Q: A phenylalanine on a helix, next to an exposed strand, stands out in this target site. The target is a DUF38 domain-containing protein from Caenorhabditis nigoni, and the design is a 72-residue minibinder.

Target: MDQIFPFLLALNPGELESIHLRTIRPAERDQILRIFETEQFKQAKHVQLRMHLDEDDLLKFRHLKSFKCSLDSEKLVDIQRVREIISNFEQFESCELIHHYLEDEFLLRSIGEALGEEIPFGPLKTITHRYQIRESNEYLEFKIEDEKYYYCTIKITKTR

Starting binder: SEEEDELTEEEQKIIDKNKDRIEAKGYSPEVLESFAKAAKKYEIELTSKKTGITVKANKLSEKAASALIDLL

This is the structural model for those sequences.
Amino acid sequence: MDQIFPFLLALNPGELESIHLRTIRPAERDQILRIFETEQFKQAKHVQLRMHLDEDDLLKFRHLKSFKCSLDSEKLVDIQRVREIISNFEQFESCELIHHYLEDEFLLRSIGEALGEEIPFGPLKTITHRYQIRESNEYLEFKIEDEKYYYCTIKITKTR
Amino acid sequence: SEEEDELTEEEQKIIDKNKDRIEAKGYSPEVLESFAKAAKKYEIELTSKKTGITVKANKLSEKAASALIDLL
């Protein structure tokens, strides 16, 4: 049994504002899913899980004001799916997604093109993208930054 | 890489020292044992809603144990 759960389940959900867990080694997926089912996770407002998640795992974050996590490194992020999922989050304020993908030296360009952005000539370090949420006066602001060597951060903020 | 499931003597002393406080809150010392073992695999950070104070720990210490008990 994963050693984190006896202590985690003992914490008073009413006392926790934010939860940060960084694993030293890859966590088993069934353990990650079990964290999502705890009242501690469900009642938190801010979560940082430094564990590799699929895009659809983000559906479990609907209640959060902010979050930070890592995405699966075995494929290019499906940024259109990410945008679709987060655009439906009513409580959402901001997140940071960490993405590693070793197979694409043009990682930022691939992501920007998937968002529908015209990418300028020359070296590319940052992409910005603004998306109007359907039937709303609110926007998702994307900032994607190259952090060296197939590594980028994807910051998403909800604005008016 | 070898599993580090055993508690050190220092960790056990910390758990023993806080046994009464844990039990007064309705829990067993297993809560601190779980934390000590988890801290070897995870960097753990928790923030209180009431105080805004953050407990950050990568091992069981007297400071971490005291702060953790306040979150029970």

How do they meet?

A: Every structure here is predicted, and every binding outcome is inferred from those structures, not measured. That phenylalanine, target Phe7, is surrounded by binder Val31, Ser34, Phe35, Ile44, Leu46 and Leu68. The binder's first strand also pairs with the target strand running from Glu17 to Thr23. Each variant is compared with its parent, the best design so far.

Q: What does S34A/L72M do?

A: Predicted binding is about the same, so the parent stays. In the binder's second helix, Ala34 still touches target Pro6 but loses serine's hydrogen bonds to the backbone of target Gln3 and Phe7. At the binder's tail, Met72 only grazes target Ala10 and Leu11, where leucine rests more firmly.

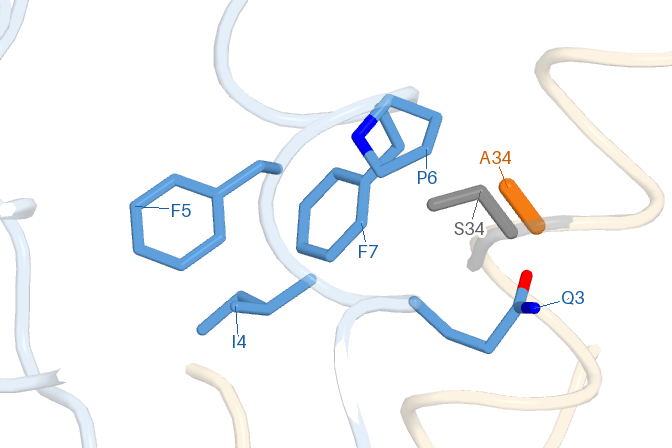
S34A near target Gln3, Pro6 and Phe7, with the old side chain gray, the new one orange and target residues blue. Dashes in these pictures mark polar contacts in a single prediction; the text follows the consensus of the predictions, so the two can differ.

Q: And Y42F, in the binder's first strand?

A: It comes out ahead in the prediction and becomes the parent. Binder Tyr42 hydrogen-bonds to target Asp2 and lies against Ile4, Arg22 and Thr23. Phe42 keeps the latter pair and reaches target Phe5, Leu21, Ala27 and Ile32. Shedding the hydroxyl probably lets the ring settle among these nonpolar side chains.

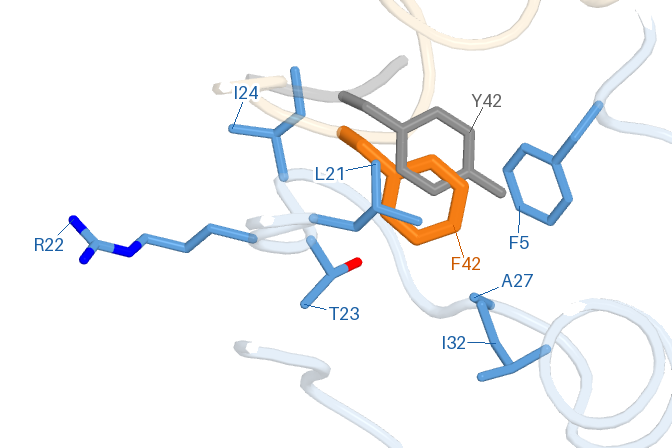
Y42F with target Phe5, Leu21, Arg22, Thr23, Ala27 and Ile32.

Q: How does P29V/E43P fare?

A: Computed binding goes down. Binder position 29, in the second helix, has no steady target contact either way. In the strand, Pro43 retains a backbone hydrogen bond with target Arg22, but binder Lys41 loses its backbone bond to target Ile24, and binder Phe42 leaves target Phe5. Proline may disturb the pairing nearby, though this variant cannot separate the substitutions.

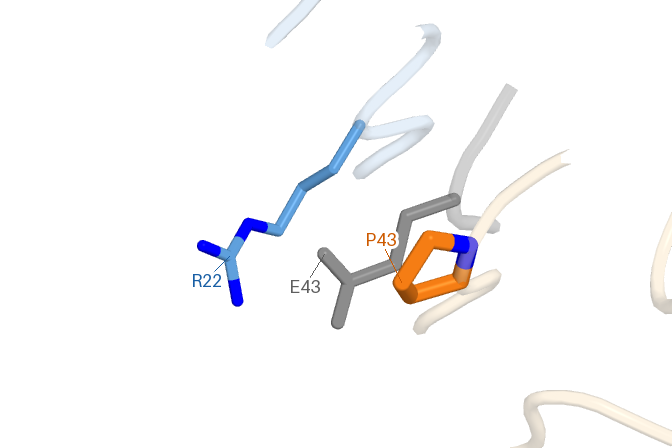
E43P beside target Arg22.

Q: What about S34A alone?

A: Predicted binding is weaker. Binder Ala34 touches target Phe7 but cannot hydrogen-bond to its backbone as serine does. Binder Ala38 also loses that ring, and binder Tyr27 shifts from target Ala10 toward Leu11 and Asn12. In this parent, the hydroxyl may help position the helix.

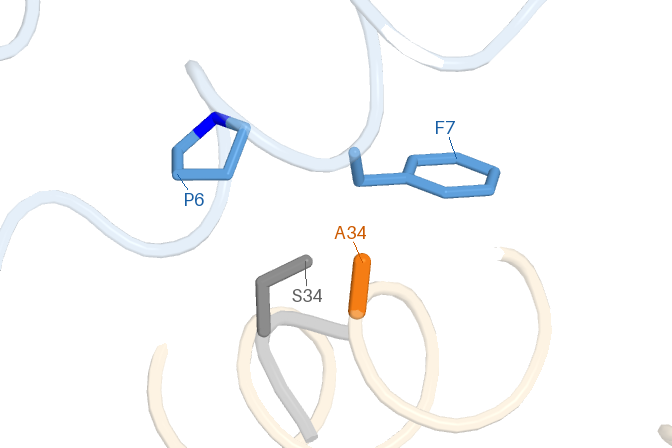
S34A with target Pro6 and Phe7.

Q: What happens with E43A/L71K?

A: The variant underperforms in silico. Binder Ala43 keeps the backbone bond to target Arg22 and lies against it, but offers no opposite charge. In the third helix, binder Leu71 brushes target Leu11, Glu15 and Leu16, whereas lysine brushes only Leu11. Losing either the acid or the nonpolar side chain could be responsible.

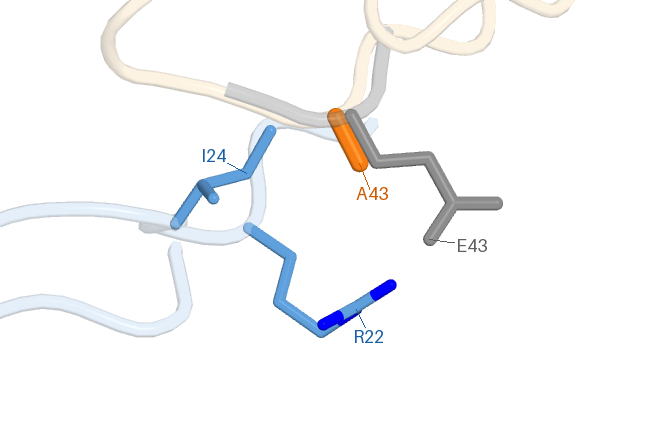
E43A with target Arg22 and Ile24.

Q: And the neighboring substitutions E43K/I44V?

A: Computed binding drops sharply, and the binder cannot be placed reliably. In the parent, binder Glu43 pairs with target Arg22, while binder Ile44 sits against target Phe7 and Leu21. Lysine might repel the arginine, and the shorter valine might leave a gap, but there are no trustworthy new contacts to confirm either.

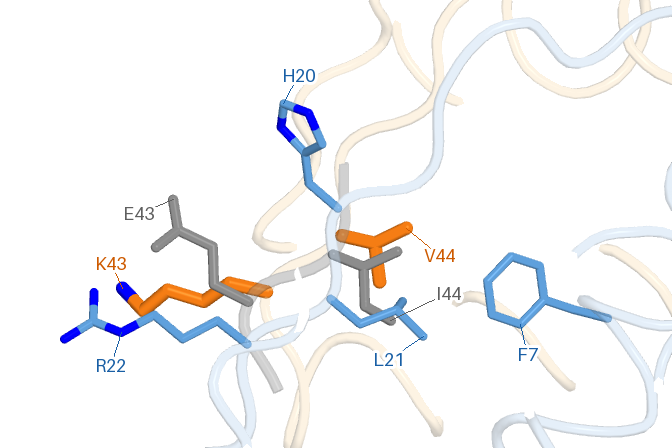
E43K/I44V with target Phe7, His20, Leu21 and Arg22.

Q: How about K40R/L71R?

A: It comes out far behind in the prediction, with no dependable bound arrangement. The parent's Lys40, in the second helix, makes a backbone hydrogen bond to target Arg25, and its Leu71 lightly touches target Leu11, Glu15 and Leu16. A charge at 71 may suit those leucines poorly, as the variant containing L71K also suggests, but neither isolates it.

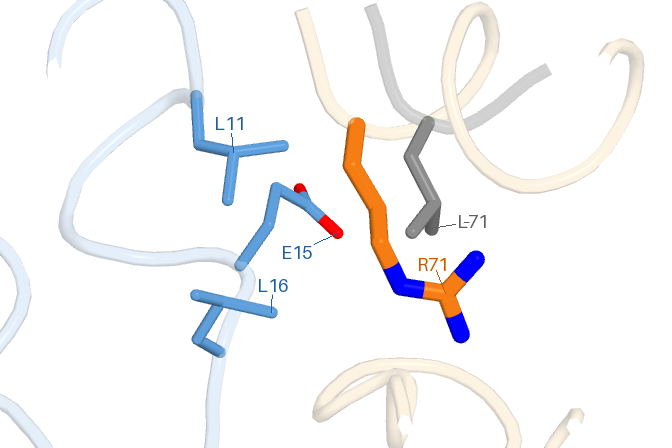
L71R near target Leu11, Glu15 and Leu16.

Q: What does V31G/F42Y give?

A: Much weaker predicted binding, and an uncertain placement. Glycine removes the binder side chain that covers target Phe7 and Ala10, and it tends to loosen helices. Tyrosine returns a hydroxyl to the binder ring lying among target Phe5, Leu21 and Ile32. Both could contribute.

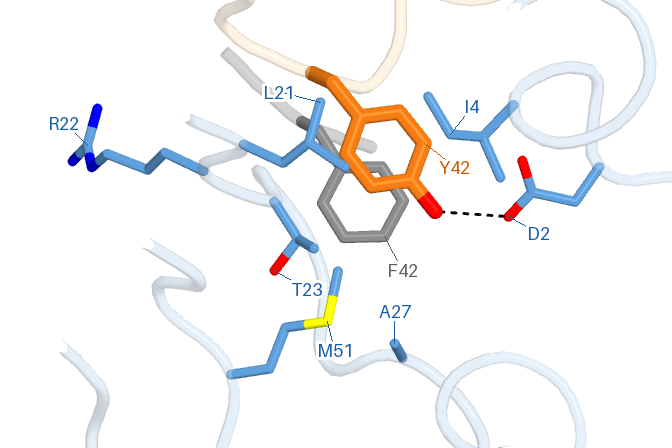
F42Y with target Asp2, Ile4, Leu21, Arg22 and Thr23.

Q: And E43P by itself?

A: It underperforms heavily in silico, leaving no credible docking. Binder Glu43 pairs backbone to backbone with target Arg22, and proline, with its constrained ring and missing amide hydrogen, probably suits that strand poorly. The contacts do not explain why P29V/E43P suffers less.

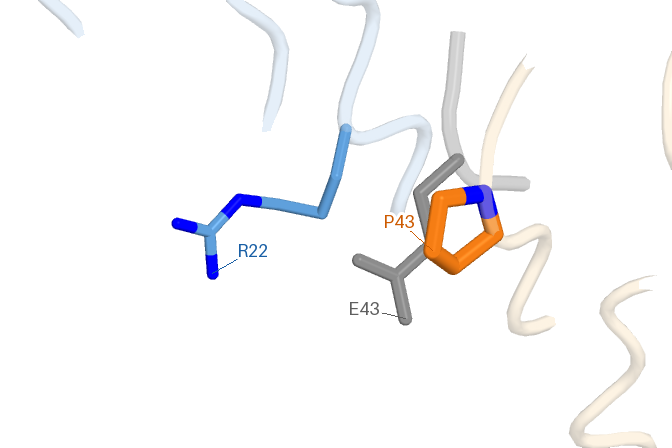
E43P and target Arg22.

Q: What about V31P, in the second helix?

A: This variant comes out behind in the prediction. Binder Val31 touches target Phe7 and Ala10, while proline reaches only Ala10. Binder Ala38 also loses target Phe7, and binder Phe42 loses target Phe5 and Ile32. New contacts from binder Glu30 and Ser34 apparently fail to compensate in this parent.

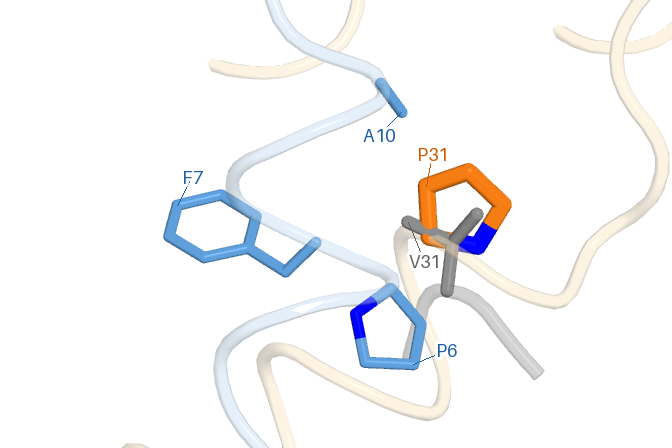
V31P with target Pro6, Phe7 and Ala10.

Q: How does E43D compare?

A: Predicted binding is weaker. Binder Asp43 keeps the backbone bond and even gains a salt bridge with target Arg22. However, binder Lys41 loses its backbone bond to target Ile24, and binder Phe42 loses target Phe5 and Ile32. The shorter acid may engage the arginine at the expense of its neighbors' fit.

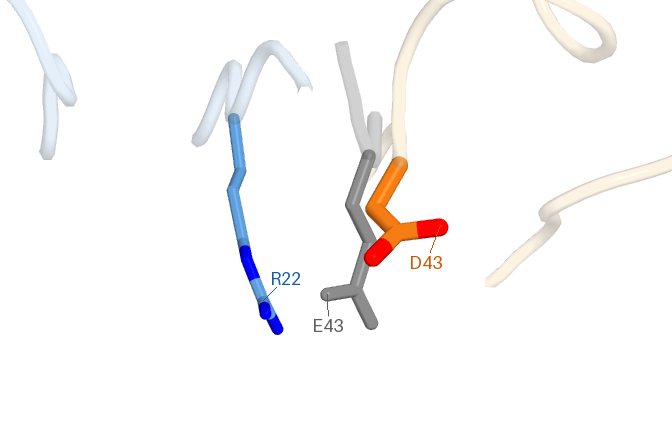
E43D beside target Arg22.

Q: What comes of S34G/E45Y?

A: Computed binding goes down steeply. In the strand, binder Tyr45 preserves glutamate's backbone bond and contact with target His20. Binder Gly34 gives up serine's hydrogen bond and merely skims target Gln3 and Phe7. Binder Val31 and Ala38 lose that phenylalanine, although binder Leu68 gains it. A loosened helix is plausible, but glycine's effect is not isolated.

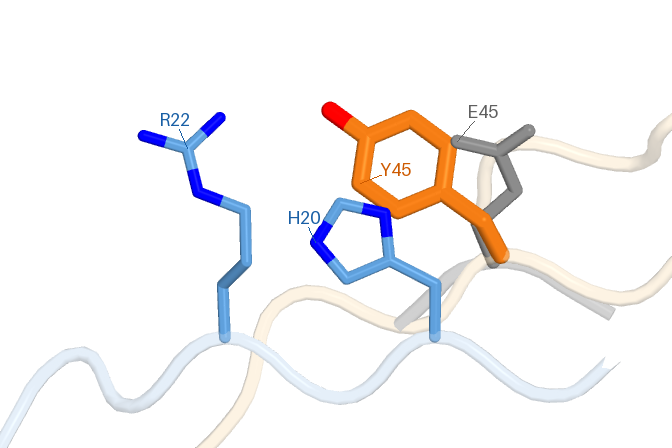
E45Y with target His20 and Arg22.

Q: And Y27I/L68F?

A: It outperforms the parent in silico, so both substitutions join Y42F. In a binder loop, Ile27 loses tyrosine's hydrogen bond and contact with target Ala10 and finds no steady replacement. In the third helix, binder Phe68 rests against target Phe7 and Leu11, which leucine scarcely reaches. The larger ring plausibly fills that space better, though the gain belongs to the pair.

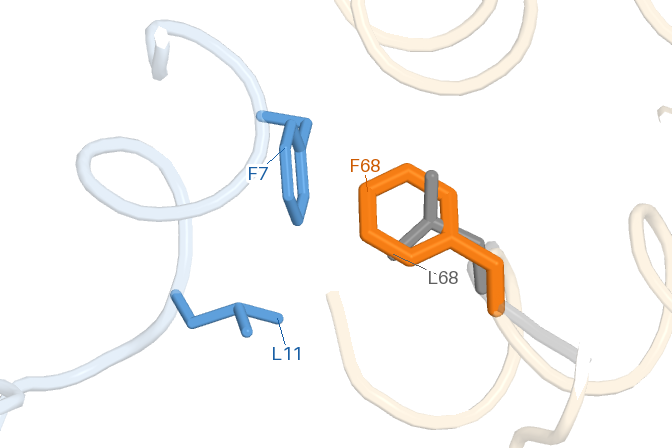
L68F with target Phe7 and Leu11.

Q: What does E45Y/S48G change?

A: Computed binding holds roughly level, and the parent stays. Binder Tyr45 keeps target His20 and adds contact with Arg22, while binder Gly48, at the strand's end, loses serine's hydrogen bond to target Glu15. Gains and losses may cancel. Tyrosine is tolerated here, which casts more suspicion on the glycine in S34G/E45Y.

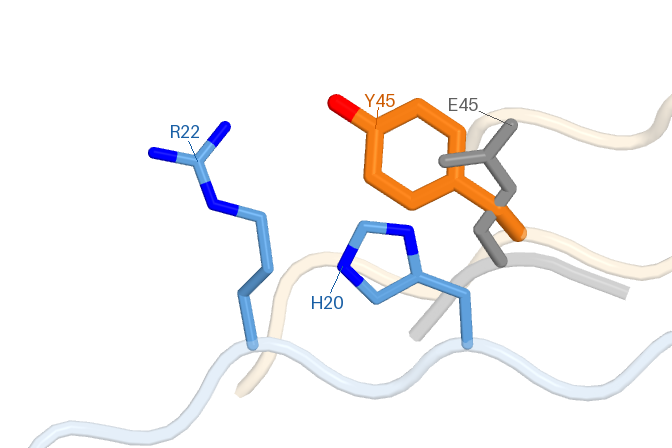
E45Y beside target His20 and Arg22.

Q: How does V31P/T54V do?

A: Predicted binding is stronger, and this becomes the parent. The contacts do not explain it: binder position 31 touches target Ala10 either way, and position 54, in the second strand, has no steady target contact. Val31 already lacks contact with target Phe7 in the outgoing parent, so proline may have less to lose than before. Valine might also favor the binder's own strand, but neither substitution can take the credit alone.

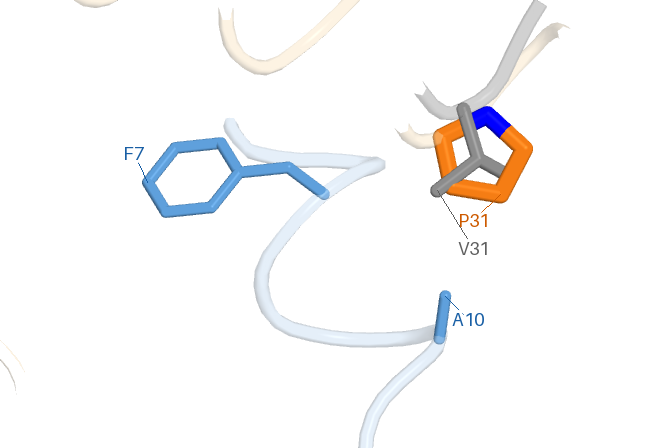
V31P with target Phe7 and Ala10.

Q: What does S34A do in this parent?

A: The prediction is essentially unchanged, and serine stays. Binder Ala34 loses the hydrogen bond to the backbone of target Phe7 but still lies against Pro6 and Phe7. Since the same substitution sets an earlier parent back, the hydroxyl's value seems to depend on its surroundings.

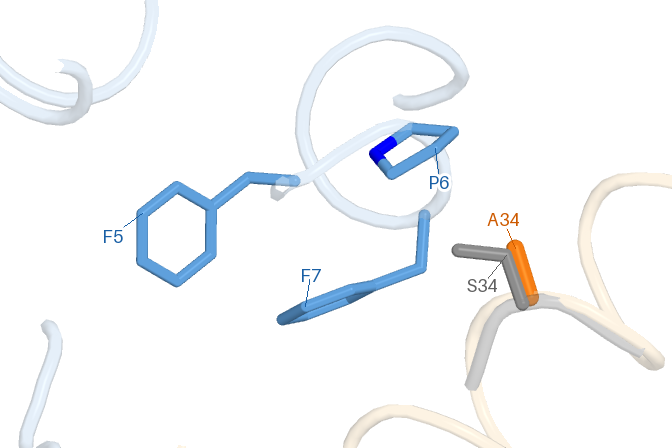
S34A with target Phe5, Pro6 and Phe7.

Q: And S34D/L71F?

A: That variant falls far behind in the prediction. Binder Asp34 remains against target Pro6 and Phe7 without serine's hydrogen bond. Binder Phe71 keeps target Leu11 and trades Glu15 for Leu16, while binder Leu46 loses target Phe7. Holding a charge against nonpolar rings may be costly, as may the extra bulk at 71.

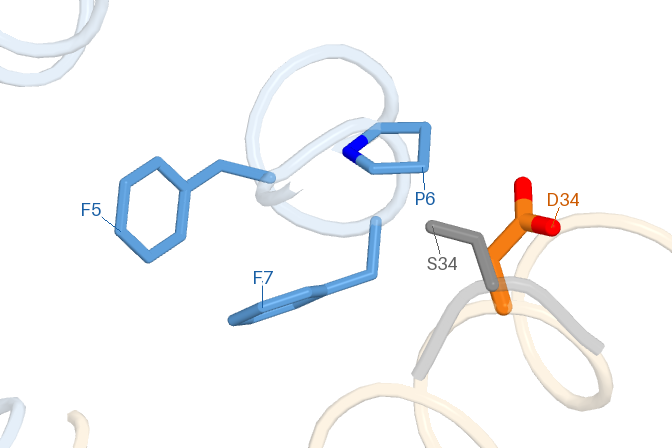
S34D near target Phe5, Pro6 and Phe7.

Q: What about K40R alone?

A: Computed binding hardly moves, so the parent is kept. Binder Lys40 has only glancing contact with target Ile24 and Arg25, and arginine makes none that lasts. This points toward L71R as the trouble in K40R/L71R, although the parents differ.

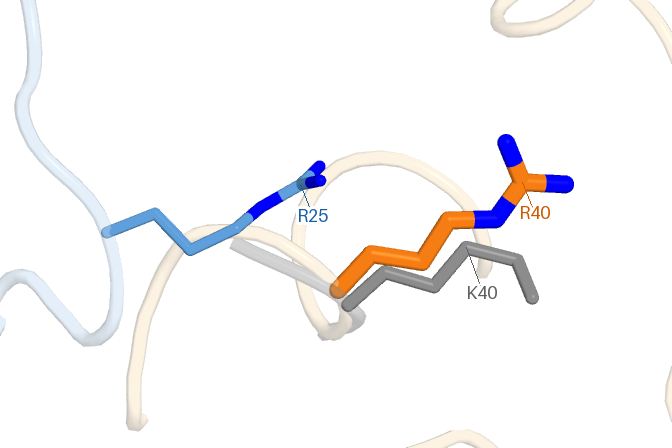
K40R beside target Arg25.

Q: Which design is best overall?

A: The one carrying Y27I/V31P/Y42F/T54V/L68F. Its predicted binding is far stronger than the starting design's, and its interface is modelled with confidence.

Final binder: SEEEDELTEEEQKIIDKNKDRIEAKGISPEPLESFAKAAKKFEIELTSKKTGIVVKANKLSEKAASAFIDLL

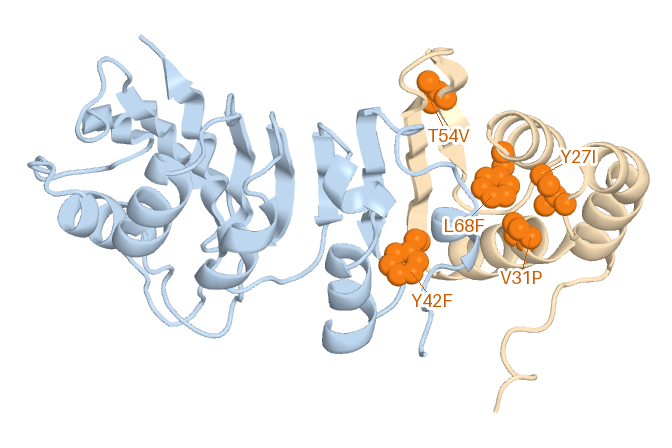
The whole final complex, with the target pale blue, the binder pale orange and side chains that differ from the start as orange spheres.

Q: So what does this target want from a binder?

A: The predictions favor a paired strand beside a nonpolar enclosure for target Phe7. Binder Lys41, Glu43, Glu45, Thr47 and Lys49 supply backbone hydrogen bonds along the target from Ile24 to Glu15. Binder Phe35, Ala38, Ile44, Leu46 and Phe68 surround the phenylalanine, while binder Phe68, Leu71 and Leu72 cover target Leu11.

The clearest side-chain preference is phenylalanine over tyrosine at binder position 42. Glutamate is favored at 43, opposite target Arg22, where even aspartate lowers computed binding. Position 34 suits a small residue, serine more consistently than alanine. Phenylalanine at 68 and proline at 31 are favored only as parts of paired substitutions, and that proline alone underperforms in an earlier parent.

The predictions argue against proline at binder position 43. With less certainty, because these appear only alongside other substitutions, they also disfavor lysine at 43, valine at 44, glycine at 31 or 34, aspartate at 34, and a positive charge or bulky ring in place of Leu71.